Target, a type II secretion system protein from Betaproteobacteria (possibly a single domain): MLALIAAMGMVLATAGEVWHLAQQREKELELLFVGHQFRRAIAQYYEHAPDPNRRYPTSLDALLKDPRYPSTQRYLRRIYADPVGGGKEWGLVKGPAGEIYGVHSLSEEEPVKKSNFSVVDKNFEGKTKYSEWVFVHIPKPSPAR

Starting design, a 63-residue minibinder: QIIHALLRIQSLLQELQQLLKNEEDDDDEEGRRRRRRRRRRIIQEYFRKIQEGMMEVIEIAAQ

In silico complex, binder last:
Amino acid sequence: MLALIAAMGMVLATAGEVWHLAQQREKELELLFVGHQFRRAIAQYYEHAPDPNRRYPTSLDALLKDPRYPSTQRYLRRIYADPVGGGKEWGLVKGPAGEIYGVHSLSEEEPVKKSNFSVVDKNFEGKTKYSEWVFVHIPKPSPAR
Amino acid sequence: QIIHALLRIQSLLQELQQLLKNEEDDDDEEGRRRRRRRRRRIIQEYFRKIQEGMMEVIEIAAQ
């Protein structure tokens, strides 16, 4: 009786762990996709500046319709929710004037993916929290004028 | 007999757990879709085998 109860308990516990892991891998894959969309949209906003003083957006809504142009300039189809954090809020990487350089998840959960990141995400290797996966645009240096 | 069936189920679950932990990820959209389909097929195959094992346990217990 005790051996049967112990075996059933181990099976149930392992099944729960597998289910959580499968869900976490799916959410994590979606997080990487969505984060890349935000990074790309922020980069496009920065590069599409109407003047030589390239600036980052001051709100995520500027990625949906660039207020610097009278015509609709859209860099992002919608404001994606954080698939791992479960909410619509993102951590924002802001500068002193409210410039948004990038986004990150607010989740403090540990990522399952530890390695085999792309070159763009190479610094995500070894991070212990999803909030440390920061999707930030780093501009290429411009030649001096 | 029941214990042996449960231990086989446990072994299958541990194999699936390792496959999910060691899964290779691609960054491009084509690889992402391919990986997602492969993951779904693997999970479905393992749970089919686990479901068969659970039916054996139920049949033995119903005797």

The site ran along a helical stretch of the target, largely hydrophobic from Leu4 to Ala22 and more charged around Arg25, Glu26 and Glu30. The binder's first helix lay against the hydrophobic part, its second presented arginines to the glutamates, and the acidic loop between them reached target Lys113 and Ser118. All structures and binding outcomes here were predicted by computation, not measured.

The first step combined L16Q and R39H. Binder Leu16 had rested against target Val18, and Arg39 had formed a salt bridge with target Glu26. Predicted binding was reduced, so the starting sequence remained the working design. The variant could not be placed reliably, and either lost interaction might have been responsible.

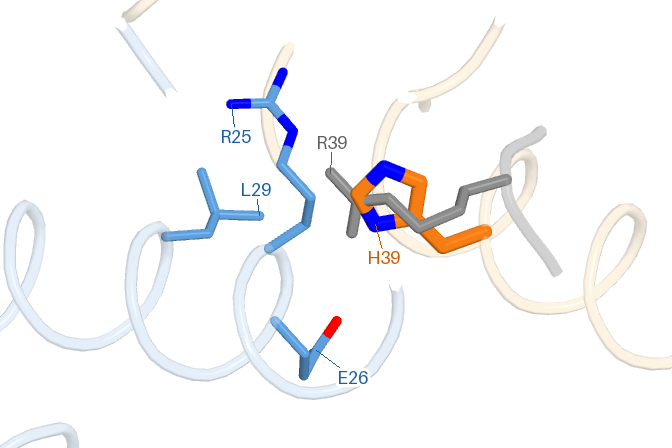
R39H overlaid on the earlier pose, with the old side chain gray, the new one orange, and target Arg25, Glu26 and Leu29 blue. Throughout, dashed lines are the polar contacts of just the one model drawn; the description keeps to bonds found in a majority of the models.

R39K offered target Glu26 a different positive partner. Predicted binding was unchanged, and the mutation was not kept. The pose shifted, leaving the lysine near the like-charged target Arg25, while binder Glu23 paired with target Lys113, possibly offsetting the lost bridge.

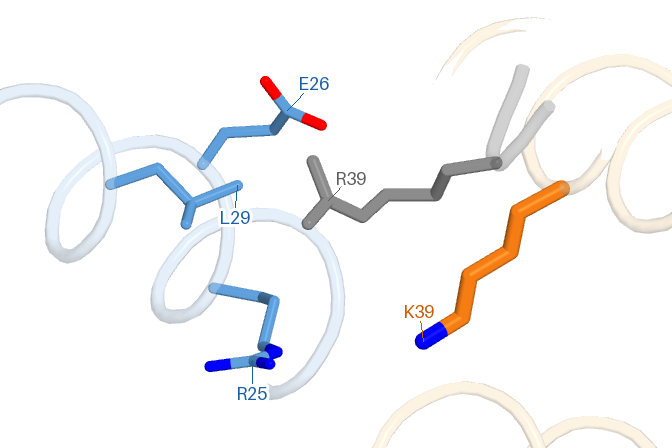
R39K beside target Arg25, Glu26 and Leu29.

R36A removed another side chain bridging to target Glu26. The variant performed about equally in silico and was set aside. Ala36 made no stable contact and the bridge from binder Arg39 also disappeared, suggesting that these pairings contributed little at this stage.

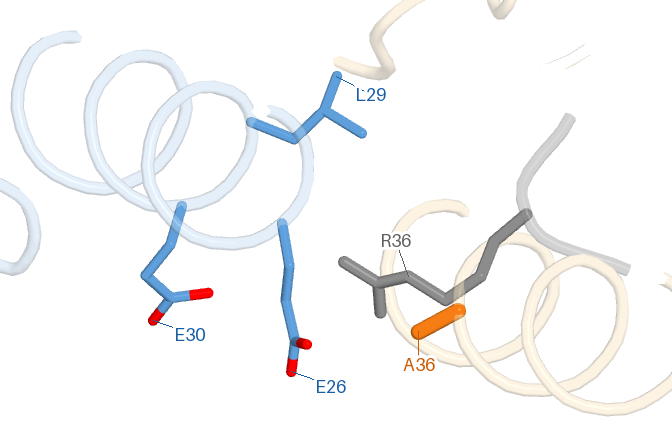
R36A with target Glu26, Leu29 and Glu30.

Q10L replaced a glutamine that touched target Met10 and Thr14 and hydrogen-bonded to the latter. Predicted affinity held steady, and Gln10 stayed. Leucine still lay against Thr14, so the hydrogen bond appeared dispensable.

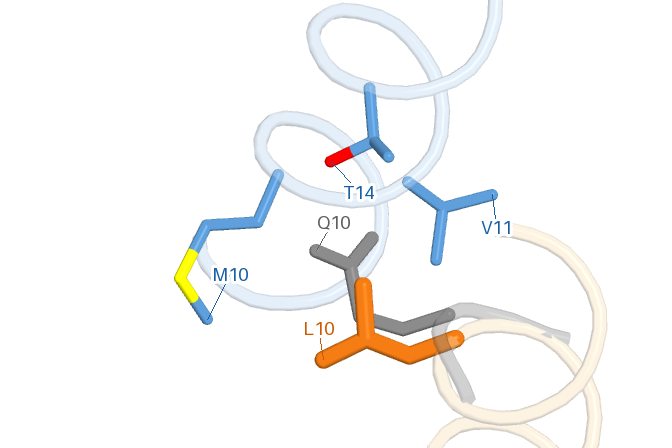
Q10L facing target Met10, Val11 and Thr14.

R32G deleted a side chain that paired with target Glu30 and leaned on target Phe33. There was no predicted gain or loss, and it was not adopted. Glycine made no lasting contact, which suggested that arginine had added little here.

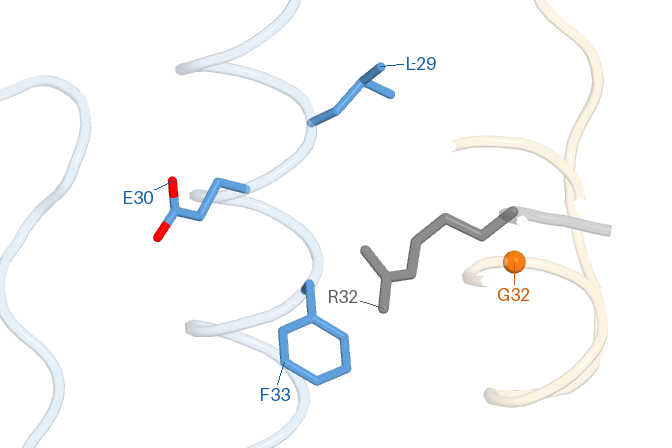
R32G near target Leu29, Glu30 and Phe33.

Q10N shortened the amide side chain that contacted target Met10 and Thr14. Predicted binding was unchanged, as was the working design. Asparagine preserved the Met10 contact and the Thr14 hydrogen bond, consistent with a tolerant position.

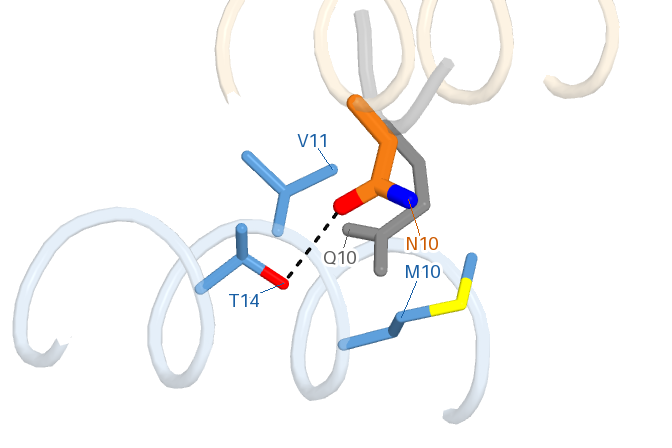
Q10N facing target Met10, Val11 and Thr14.

D27N neutralized a loop aspartate that hydrogen-bonded to target Ser118 and sat near target Asp121. Predicted binding improved, and the mutation entered the working design. Asn27 hydrogen-bonded to target His36 instead, and binder Arg39 gained packing against target Glu26. Relief of repulsion between the aspartates probably helped, as might the new hydrogen bond.

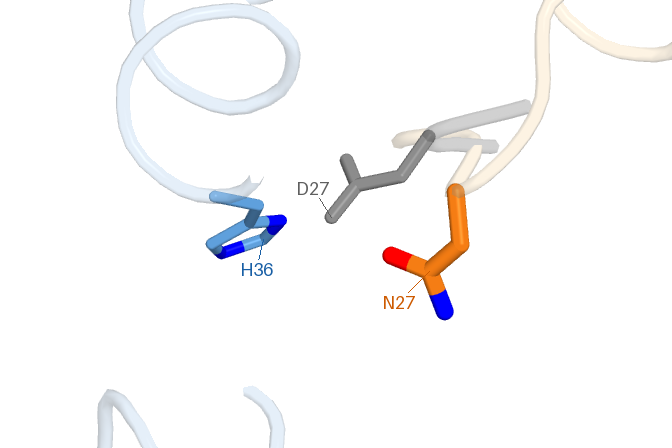
D27N beside target His36, with the earlier binder overlaid on the new pose.

The next step paired L16Q with R39Y. Leu16 had contacted target Val18, while Arg39 had bridged to target Glu26 and hydrogen-bonded to the backbone of target Ala22. A large predicted loss followed, and both were discarded. No dependable pose emerged. A polar group against valine and the removal of a charge partner were both plausible causes, but could not be separated.

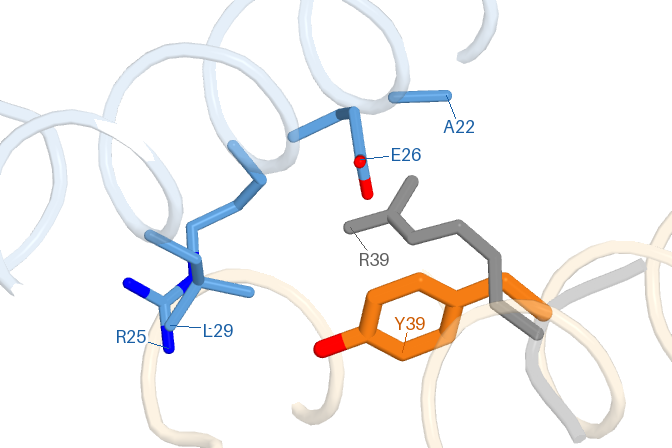
R39Y overlaid on the earlier pose, with target Ala22, Arg25, Glu26 and Leu29.

R32Y put an aromatic ring in place of the arginine that met target Glu30 and Phe33. Predicted affinity increased greatly, and the mutation was carried forward. Tyr32 packed against both residues, and binder Glu29 gained a salt bridge to target Arg77, while contacts along the first helix rearranged. Since glycine had been neutral here in an earlier background, the benefit probably came from adding the ring more than from removing the charge.

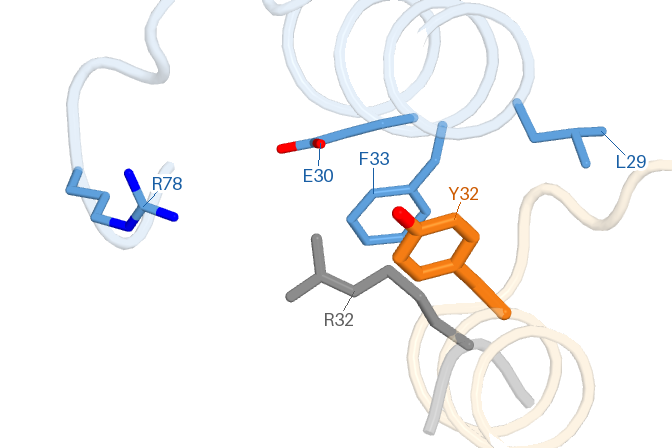
R32Y among target Leu29, Glu30, Phe33 and Arg78.

D28T and R39M were introduced together. Asp28 had only grazed target Phe33, whereas Arg39 had lain against target Leu29 and Glu26, forming a salt bridge with the latter. The pair underperformed markedly in silico and was dropped. Thr28 remained peripheral, and Met39 touched Glu26 without pairing with its charge. The lost bridge might have mattered more by now than in the starting design, although an effect of D28T could not be excluded.

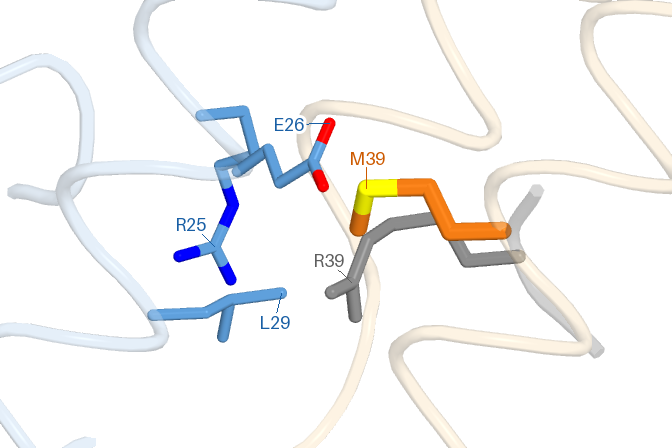
R39M beside target Arg25, Glu26 and Leu29.

I58F enlarged a second-helix residue that just reached target Met8. It was expected neither to help nor to hurt, and Ile58 was retained. Phenylalanine made fuller contact with Met8, but the extra packing apparently counted for little.

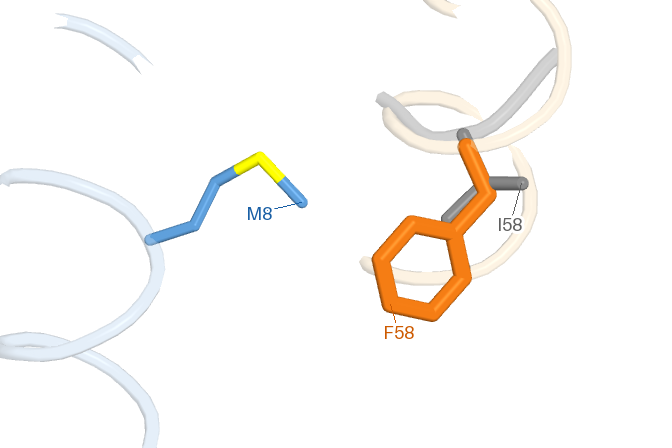
I58F next to target Met8.

E24Q removed the charge from a loop residue in marginal contact with target Leu29. Predicted binding stayed level, and the mutation was left out. Gln24 was equally marginal, which probably explained the indifference.

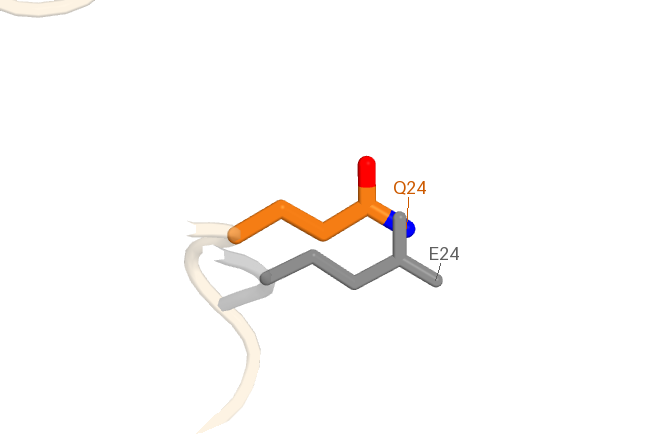
E24Q, with no target residue near enough to show.

K21L and E23M followed in a single step. Binder Lys21 had touched target Leu21, and Glu23 had made a backbone hydrogen bond with target Arg25. The result was a predicted gain, and both joined the working design. These contacts persisted, and Met23 added packing against target Arg25 and Leu29. Elsewhere, binder Glu29 paired with target Arg40, and binder Arg36 with target Glu30. Broader nonpolar contact was a likely contributor, though neither mutation could be credited alone.

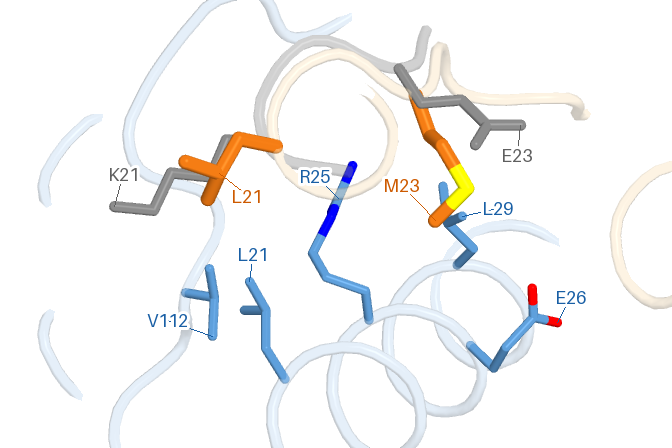
K21L and E23M with target Leu21, Arg25, Glu26, Leu29 and Val112.

L7M altered a first-helix residue with no persistent target contact. Predicted affinity was essentially unchanged, so Leu7 remained. Methionine did not engage the target either, as expected for a position outside the interface.

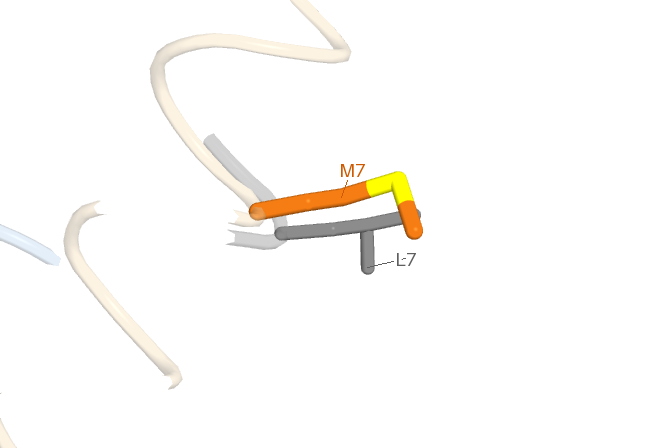
L7M, with no target residue in drawing range.

Q17K placed a positive charge where glutamine had brushed target Val18 and Leu21. The variant matched the working design in silico and was not taken up. Lys17 formed a salt bridge with target Glu17, perhaps worth no more than the cost of partly desolvating the charges.

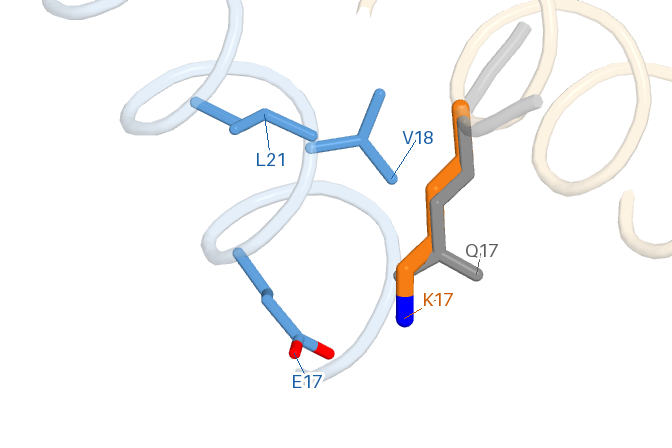
Q17K with target Glu17, Val18 and Leu21.

D25K was combined with R40L. Binder Asp25 had paired with target Lys113 while lying near target Asp121, and binder Arg40 had bridged to target Glu26 and Glu30. Predicted affinity decreased sharply, and neither was kept. Lys25 had no stable contact, and Leu40 merely rested against Glu26. Lost charge complementarity was the likely cause, with the share of each mutation unresolved.

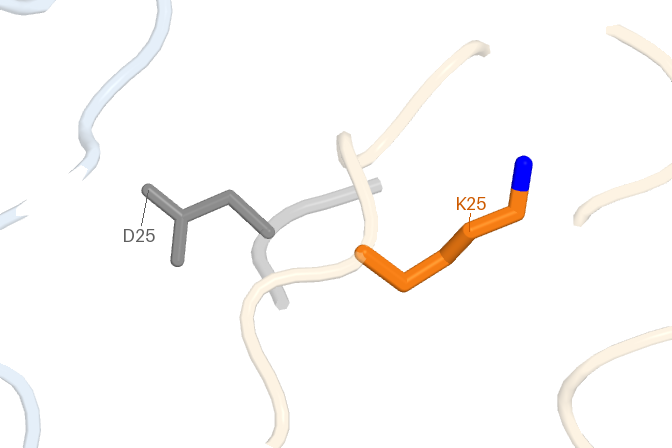
D25K, with the earlier binder overlaid on the new pose and no target residue near enough to show.

L20I changed the branching of a side chain that packed against target Leu21 and Ala22, at a position with a backbone hydrogen bond to target Arg25. The mutation was expected to hurt and was rejected. Ile20 kept these interactions and also packed against Arg25, so the local contacts did not explain the result. Farther away, binder Arg40 lost its bridge to target Glu30, which might have contributed.

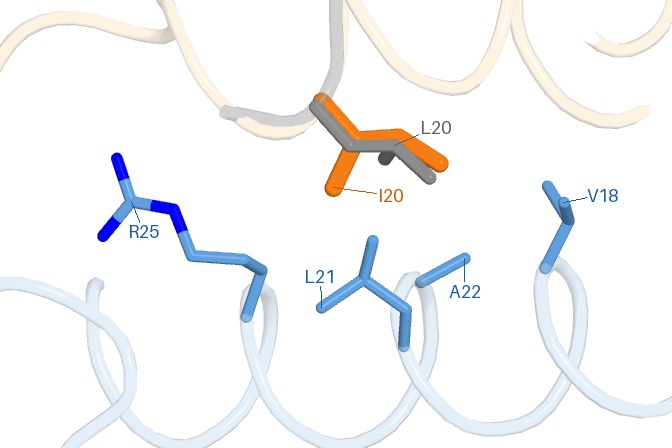
L20I among target Val18, Leu21, Ala22 and Arg25.

The best design carried K21L, E23M, D27N and R32Y. It far outperformed the starting design in silico, and its interface was predicted with confidence.

Final design: QIIHALLRIQSLLQELQQLLLNMEDDNDEEGYRRRRRRRRRIIQEYFRKIQEGMMEVIEIAAQ

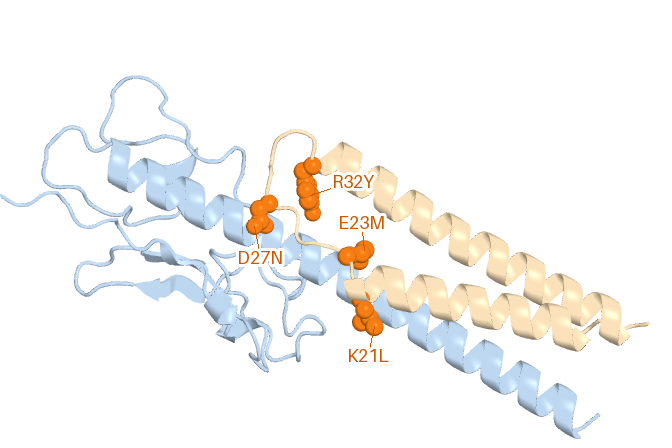
The final complex, with the target pale blue, the binder pale orange, and the side chains changed by K21L, E23M, D27N and R32Y as orange spheres.

Overall, the predictions favored a nonpolar face along the target's hydrophobic stretch, supplied by binder Ile2, Ile9, Leu13, Leu16, Leu20 and Leu21 on the first helix and Phe47, Met54 and Val57 on the second. Farther along, they favored an aromatic ring at binder position 32 against target Phe33, a neutral amide at 27 near target His36, and methionine at 23 over target Arg25 and Leu29, the last tested only alongside K21L. Complementary charges completed the modelled interface: binder Arg36, Arg39 and Arg40 faced the acidic patch of target Glu26 and Glu30, binder Asp25 met target Lys113, and binder Glu29 met target Arg40 and Arg77.

The substitutions tried at binder positions 7, 10, 17, 24 and 58 made little predicted difference, as did R36A and R39K in the starting design. The predictions argued against isoleucine at 20 and a negative charge at 27. They also disfavored the paired changes that replaced Arg39 along with Leu16 or Asp28, or that reversed the charge of Asp25 while removing that of binder Arg40.